# Reading a minibinder's interface with a CENP-V/GFA protein

The starting design is a helical minibinder of 87 residues that sits mostly against the loops of its target, a bacterial CENP-V/GFA domain-containing protein.

Target: MKMIASCHCSAVQIAVAHFPTEVTECNCSLCHSYGVLWSYYAAGDVISVPDSSLTDTYAWAGHNVDFHRCRTCGCVTHWVPRDAKRDRRGINARLFPAHALEDLHIRRRDGAGTGKFLNWPAGAT

Starting design: SREERLEELDRIQREFIEEKPEEILELFDEDADDDDLFFPSDKQYAKIVVFMYRYFKATGLLEEYPEFLPQFKRVMIKLGRPLSELQ

In silico complex, binder last:
Amino acid sequence: MKMIASCHCSAVQIAVAHFPTEVTECNCSLCHSYGVLWSYYAAGDVISVPDSSLTDTYAWAGHNVDFHRCRTCGCVTHWVPRDAKRDRRGINARLFPAHALEDLHIRRRDGAGTGKFLNWPAGAT
Amino acid sequence: SREERLEELDRIQREFIEEKPEEILELFDEDADDDDLFFPSDKQYAKIVVFMYRYFKATGLLEEYPEFLPQFKRVMIKLGRPLSELQ
Repeated sequence: MKMIASCHCSAVQIAVAHFPTEVTECNCSLCHSYGVLWSYYAAGDVISVPDSSLTDTYAWAGHNVDFHRCRTCGCVTHWVPRDAKRDRRGINARLFPAHALEDLHIRRRDGAGTGKFLNWPAGAT
Repeated sequence: SREERLEELDRIQREFIEEKPEEILELFDEDADDDDLFFPSDKQYAKIVVFMYRYFKATGLLEEYPEFLPQFKRVMIKLGRPLSELQ
């Protein structure tokens, strides 16, 4: 089932092939500052990507990805690897309709320290 | 232009990281892998910055691109790391 992640002003819209099954909360300094929850997709599951003229980018840490934000409203929207052969994309899951996130599992990544995923305490919905 | 200069600094750092994967992984904990190179944690990135600083200082690149030192200091401050590590 196709889903649209949209920034607040709707200028940046990202279509994905399916509903996210889980999201990642990363505590690294950048992700904490953004307040972002990441949904991850294979590149083939990202159906459409906005024109690059609609966003600005930021690079951090390994300099391997561009973090995009809407030029108009400032929402962080997605990241794209700089190496086009990498098959992973990140979409800001907060840009999906709010009800879409009510039952998702949230995984925590220790991005400040180890870089590893933590066992998240059971928080069944 | 200033924009072109900033892009050059970014390119130099990216190429350094791409060219030294084994050396950088050795800075990390024993179970680190290629995903850690791609998405370093803050702790891992601080180690990369210290490694870049030492290498760029030794090879003269800090003299050619003096912008790197203040940039590295800002990263260390953001990450809560002592500036004495940049020696």

Nothing here is measured: all structures and effects on binding are computed.

The binder's first helix lies along target Gly62, His63 and Arg82. Binder Phe38 and Phe39 cover target Val65 and Trp79, binder residues 41 to 43 follow the target's Gly111–Gly113 loop, and binder Tyr45, Val75 and Leu79 gather around target Trp60. Each candidate mutates the working design, the best binder so far, and replaces it only by coming out ahead.

## The rim and the hydrophobic patch

What does Glu7→Lys do, at a position with no steady target contact?

Result: Predicted affinity is far lower, and no reliable bound arrangement emerges. The contacts do not explain why.

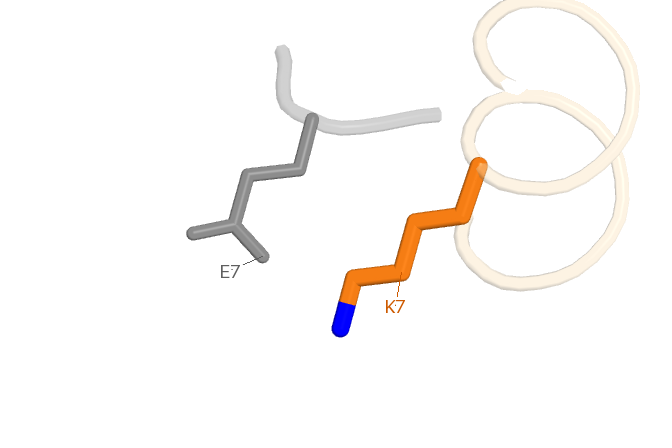
Glu7→Lys overlaid on the earlier pose, old side chain gray and new orange, with no target residue (blue in close-ups) near enough to draw. In every panel, a dashed line is a polar contact in that particular model; the discussion ignores those that don't recur across predictions.

How about Leu37→Asn/Phe38→Leu/Leu79→Trp? The first two positions hydrogen-bond through their backbones to target Asn64, Phe38 lies against target Asn64, Val65, Trp79, Pro81 and Arg86, and Leu79 touches target Trp60.

Result: The calculation strongly disfavors it. The backbone bonds survive, but Leu38 misses target Pro81 and the new tryptophan leaves target Trp60. Either loss of packing could contribute.

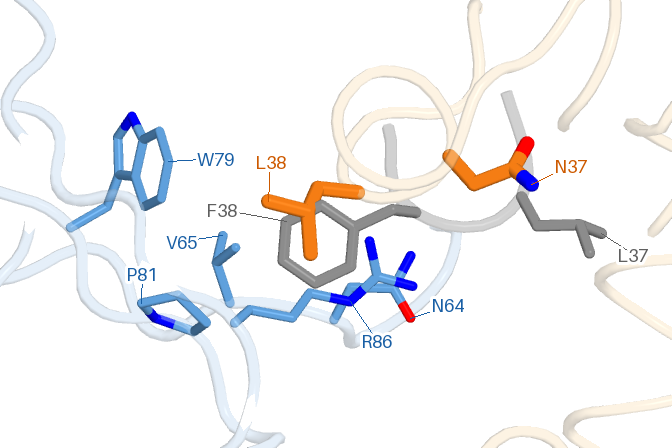
Leu37→Asn/Phe38→Leu beside target Asn64, Val65, Trp79 and Pro81.

What happens with Ala32→Ser/Phe38→Arg, where Ala32 grazes target Lys116 and Phe38 covers the hydrophobic patch?

Result: It comes out behind in the prediction. Ser32 has no steady partner, while Arg38 gives up target Val65, Trp79 and Pro81 and lies by target Arg86. Lost burial and like-charge repulsion are plausible costs.

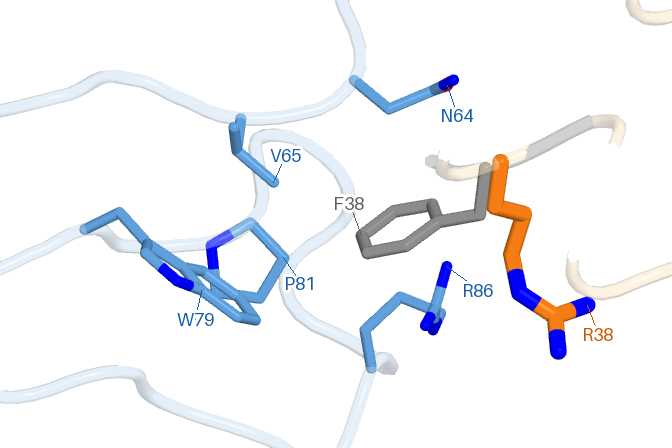
Phe38→Arg with target Val65, Trp79, Pro81 and Arg86.

## The charged flanks

Binder Arg14 sits close to target Arg82, another positive side chain. What follows from Arg14→His?

Result: Predicted affinity is higher, and His14 joins the working design. It hydrogen-bonds to the backbone of target His63 and rests against target Arg82. A mostly neutral ring probably relieves repulsion while fitting this loop.

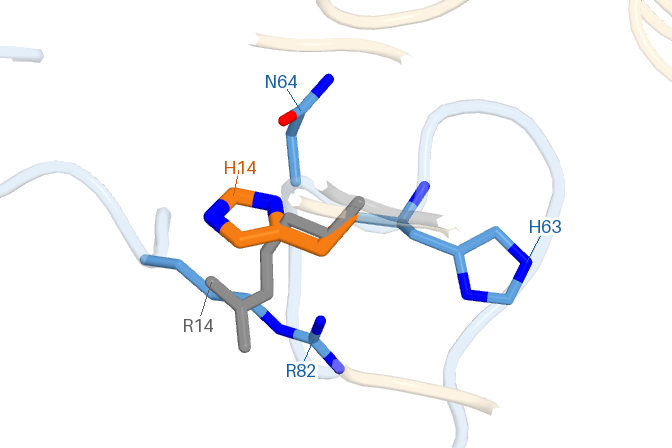
Arg14→His with target His63, Asn64 and Arg82.

Binder Asp36 forms a salt bridge with target Lys116. How does Asp36→Asn fare?

Result: Predicted binding is about the same, so Asp36 stays. The amide hydrogen-bonds to target Lys116 and the backbone of target Gly115, perhaps making up for the ion pair.

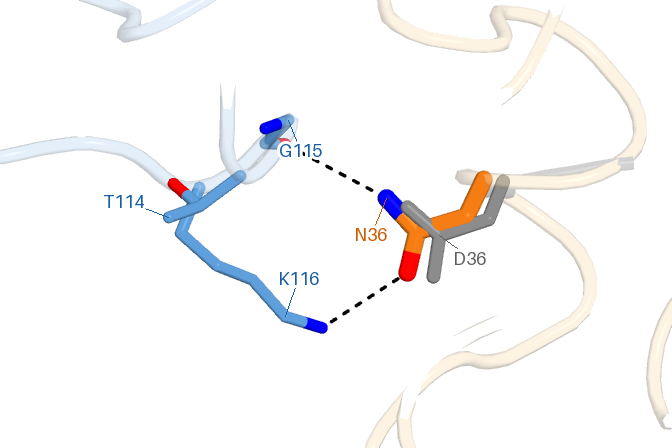
Asp36→Asn near target Thr114, Gly115 and Lys116.

And Asp10→Ser/Asp35→Glu? Asp10 hydrogen-bonds to target His63 and pairs with target Arg82, while Asp35 pairs with target Arg86.

Result: The calculation favors this candidate, and both mutations are kept. Ser10 hydrogen-bonds to both former partners, Glu35 bridges to target Arg88, and binder His14 settles against target His63 and Asn64. The smaller serine may let the helix nestle in, or the longer acid may find a better partner.

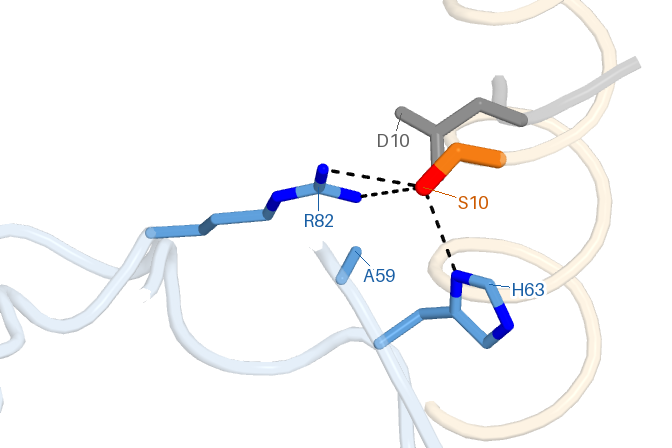
Asp10→Ser with target Ala59, His63 and Arg82.

## Against the glycine-containing loops

What should we expect of Asp31→Ala/Pro40→Lys/Asp42→Phe? The Asp31 backbone bonds to target Lys116, and Pro40 rests on target Gly62. Asp42 touches target Cys28 and Ala112 and hydrogen-bonds to target Ser29 and Gly111.

Result: It is predicted to impair binding severely, leaving no dependable pose. A phenyl ring cannot replace aspartate's side-chain hydrogen bonds, though any of the three mutations may be responsible.

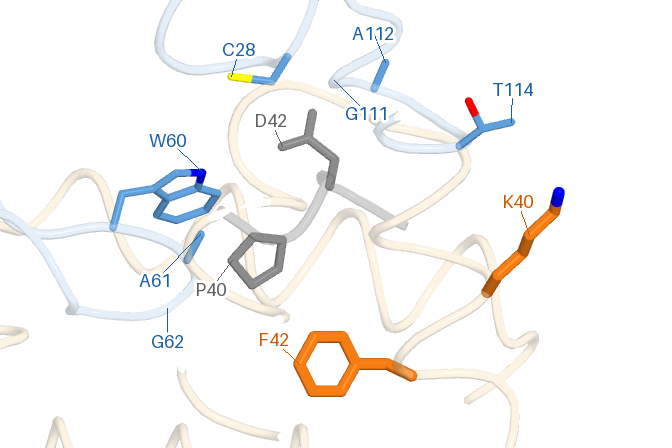
Pro40→Lys/Asp42→Phe overlaid on the earlier pose, with target Cys28, Trp60, Gly62 and Gly111.

Where does Ser10→Gly/Asp36→Tyr/Ser41→Tyr land? Ser10 bonds to target His63 and Arg82, Asp36 pairs with target Lys116, and Ser41 touches target Gly111 and bonds to target Gly113.

Result: Far behind in the prediction, with the binder's placement uncertain. Tyr41 may crowd the loop and glycine may loosen the helix, but the effects cannot be separated.

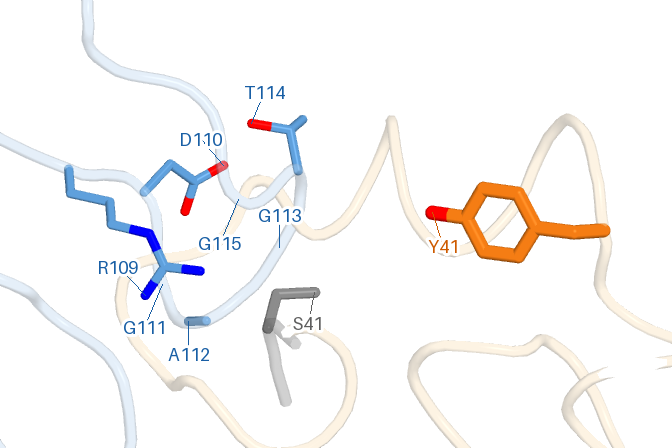
Ser41→Tyr overlaid on the earlier pose, beside target Arg109 through Gly115.

## Along the first helix

What of Ser10→Gln/Gln13→His/His14→Asn? All three existing residues hydrogen-bond to target His63. Ser10 and His14 also meet target Arg82, and His14 bonds to target Asn64.

Result: Predicted affinity is lower. Gln10 has no lasting contact, and His13 and Asn14 reach only target His63, so a thinner polar network is the likely cost.

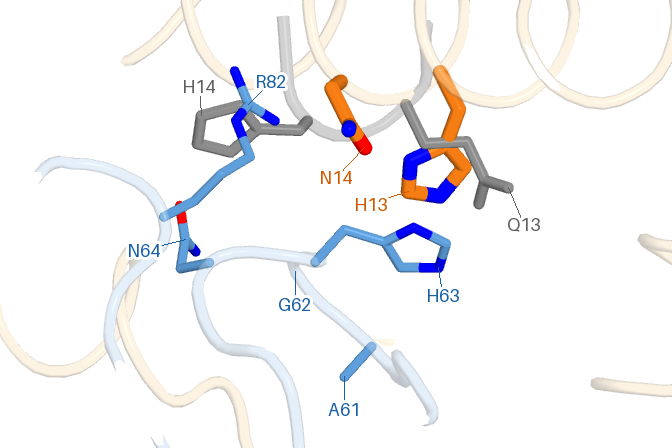
Gln13→His/His14→Asn with target His63, Asn64 and Arg82.

Binder Ile17 lies against target Gly62. What does Ile17→Thr bring?

Result: It is heavily disfavored by the calculation, which finds no convincing pose. Glycine leaves its backbone open to close packing, and the smaller, polar threonine probably covers it poorly.

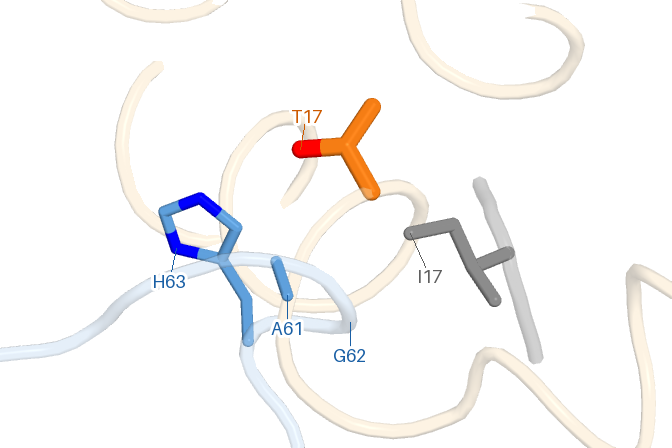
Ile17→Thr overlaid on the earlier pose, with target Ala61, Gly62 and His63.

Suppose Ser10→Asp/His14→Arg restores two starting residues to the network around target His63, Asn64 and Arg82. What then?

Result: The pair is predicted to impair binding. Asp10 regains its salt bridge, but Arg14 loses target Asn64 and again brings positive charge near target Arg82, which fits the idea of repulsion there.

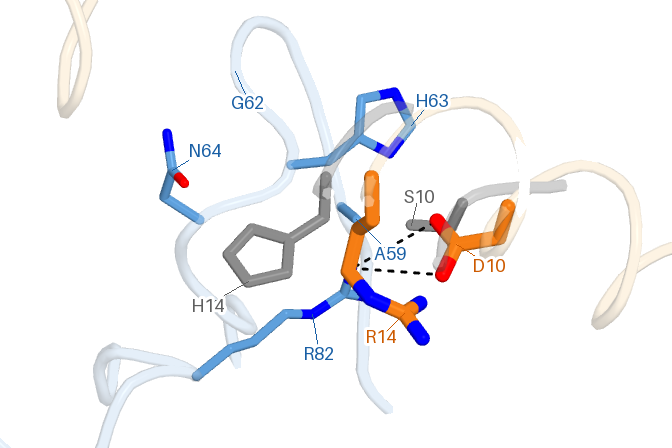
Ser10→Asp/His14→Arg with target His63, Asn64 and Arg82.

## Around target Trp60 and the periphery

How does Glu18→Tyr/Lys43→Arg/Leu79→Lys compare? Glu18 sits near the like-charged target Asp83, Lys43 meets target Ala112 and Gly113, and Leu79 touches target Trp60.

Result: Predicted affinity is much lower. Arg43 keeps the old contacts and Tyr18 grazes target Asp83, but Lys79 abandons target Trp60, and binder Tyr45 loses its bond to target His63. Both replacements of Leu79 forfeit the same packing, suggesting that leucine matters, though neither is made alone.

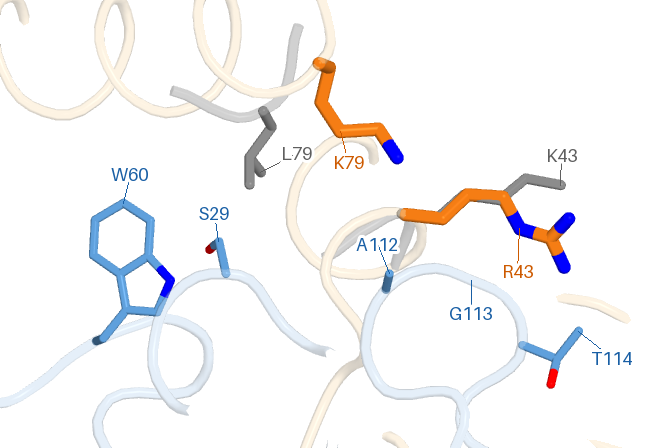
Lys43→Arg/Leu79→Lys with target Ser29, Trp60, Ala112 and Gly113.

Binder Phe28 is a loop residue without a steady target partner. What comes of Phe28→Leu?

Result: The prediction is essentially level, and Phe28 remains. Leucine makes no lasting contact either, which probably accounts for the tie.

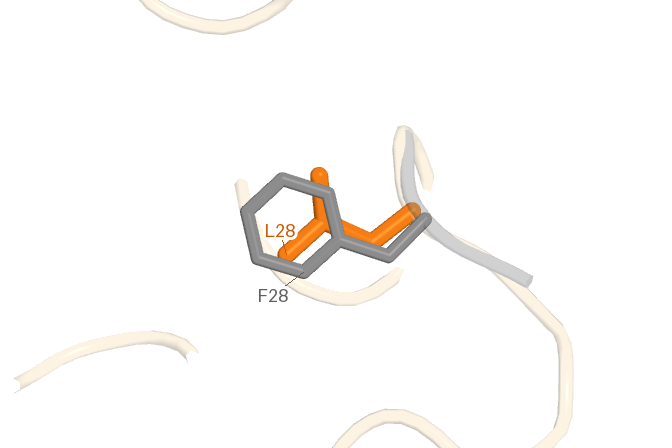
Phe28→Leu, with no target residue near enough to draw.

And Phe38→Tyr/Tyr45→Glu? Phe38 covers the hydrophobic patch, while Tyr45 lies on target Trp60 and Ala61 and bonds to target His63.

Result: This candidate falls far behind in the prediction. Tyr38 touches only target Asp83 and Arg86, while Glu45 bonds to the backbone of target Gly62 but loses target Trp60 and His63. Disturbed aromatic packing at either site could explain it.

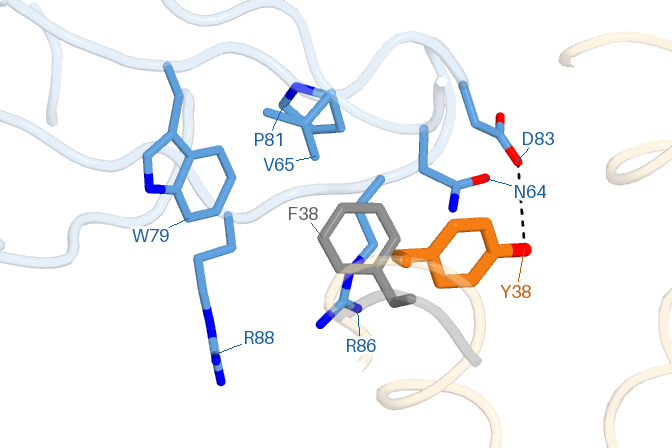
Phe38→Tyr with target Val65, Trp79, Asp83 and Arg86.

What does Gln13→Leu/Asp34→Glu/Lys43→Arg change? Gln13 bonds to target His63, Asp34 pairs with target Arg86, and Lys43 bonds backbone to backbone with target Ala112.

Result: The calculation disfavors it sharply. Arg43 adds a contact with target Thr114, but Leu13 and Glu34 disengage, and binder Ser10 and His14 lose target Arg82. The lost polar contacts probably outweigh the gains.

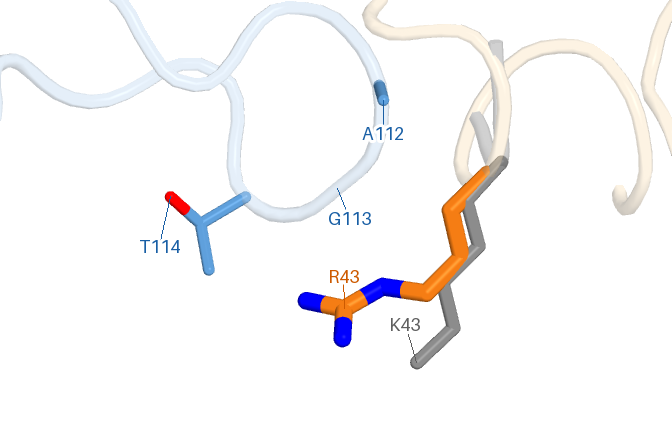
Lys43→Arg beside target Ala112, Gly113 and Thr114.

In the current working design, Glu7 forms a salt bridge with target Arg82. What does Glu7→Lys do here?

Result: Predicted affinity hardly moves, and Glu7 stays. Lys7 has no steady partner, so the bridge seems dispensable. The same mutation is very costly in the starting design; the contacts do not explain the difference.

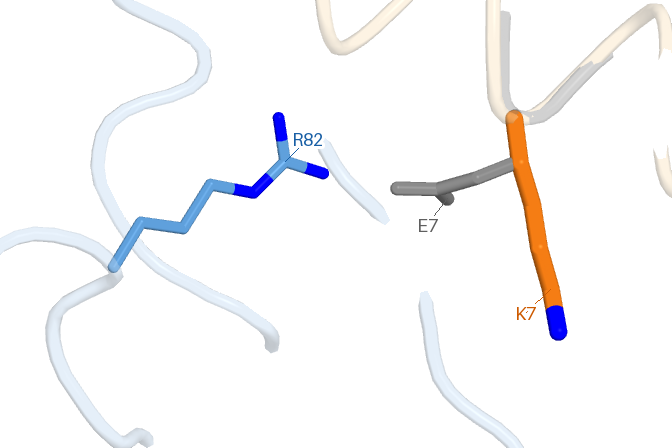
Glu7→Lys near target Arg82.

## Across the central interface

What about Glu18→Gln/Phe39→Met/Lys43→Ala? Glu18 neighbors target Asp83, Phe39 covers target Val65 and Trp79 with its backbone bonded to target Arg109, and Lys43 meets target Ala112 and Gly113.

Result: The trio is predicted to improve binding and enters the working design. Gln18 hydrogen-bonds to target Asn64, Met39 and Ala43 preserve the old contacts, and binder Asp42 gains a bond to target Trp60. Removing a like-charge pairing may help, but no single mutation can take the credit.

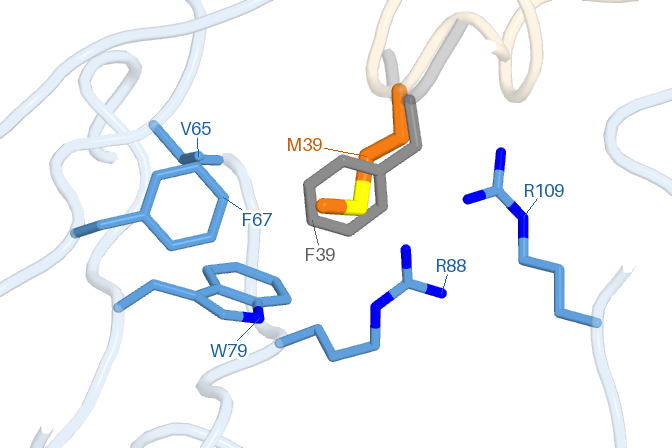
Phe39→Met with target Val65, Phe67, Trp79 and Arg109.

With Gln18 beside it, binder Ile17 still rests on target Gly62. How does Ile17→Thr fare now?

Result: Predicted affinity is again far lower. Thr17 only brushes target Gly62, and binder His14, Leu37 and Met39 lose contacts with target Arg82, Asn64 and Trp79, respectively. Isoleucine appears to steady the wider interface.

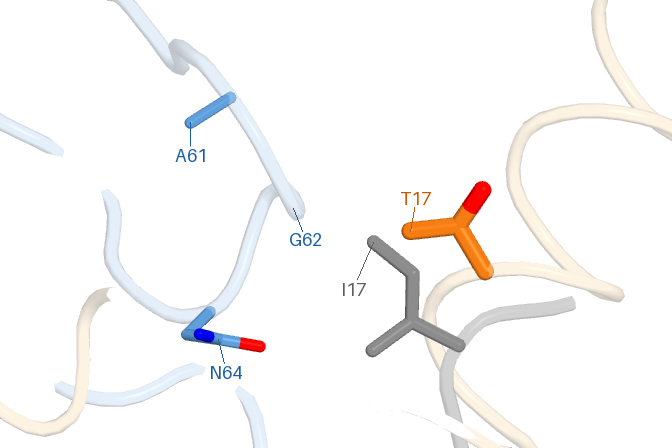
Ile17→Thr with target Ala61, Gly62 and Asn64.

What follows from Glu35→Ile/Ala43→Ser/Lys78→Glu? Glu35 pairs with target Arg88, Ala43 meets target Ala112 and Gly113, and Lys78 touches target Ser29.

Result: It comes out behind in the prediction. Ser43 and Glu78 retain their contacts, but the salt bridge disappears, binder Leu79 leaves target Trp60, and binder Arg11 approaches target Arg82. Each could carry a cost.

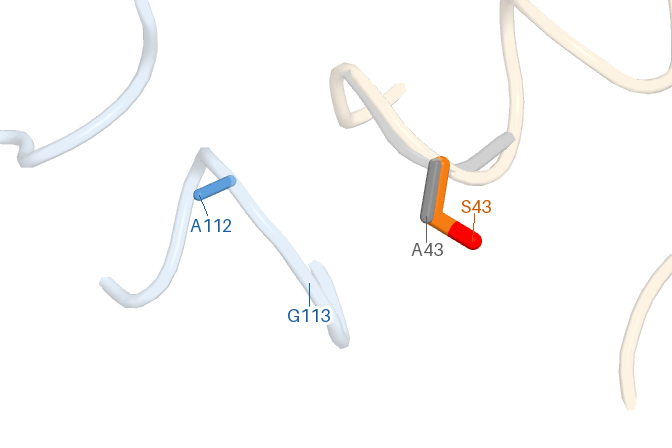
Ala43→Ser with target Ala112 and Gly113.

## The whole interface

The best design carries Asp10→Ser/Arg14→His/Glu18→Gln/Asp35→Glu/Phe39→Met/Lys43→Ala. It comes out far ahead of the start in the prediction, with a confidently modelled interface.

Final design: SREERLEELSRIQHEFIQEKPEEILELFDEDADDEDLFMPSDAQYAKIVVFMYRYFKATGLLEEYPEFLPQFKRVMIKLGRPLSELQ

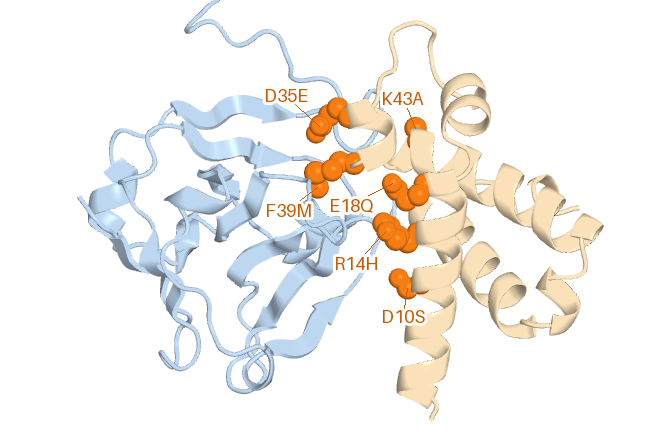
The final complex, target pale blue and binder pale orange, with side chains that differ from the start as orange spheres.

So what does this target want? Facing target His63, Asn64 and Arg82, the predictions favor neutral hydrogen-bonding side chains: binder Ser10, Gln13, His14 and Gln18, with the nonpolar Ile17 against target Gly62. The evidence is clearest for His14 and Ile17, whose positions are mutated alone.

They also favor designs that keep binder Phe38 and a hydrophobic residue 39 over target Val65 and Trp79, and binder Tyr45, Val75 and Leu79 around target Trp60. The binder's compact, polar Ser41 and Asp42 suit the target's Gly111–Gly113 loop, while position 43 bonds through its backbone and alanine suffices. Binder Asp34 and Glu35 complement target Arg86 and Arg88.

The predictions argue against arginine at binder position 14 and threonine at 17. More tentatively, since these mutations come in groups, they disfavor bulky rings at 41 and 42 and replacements that uncover either target tryptophan.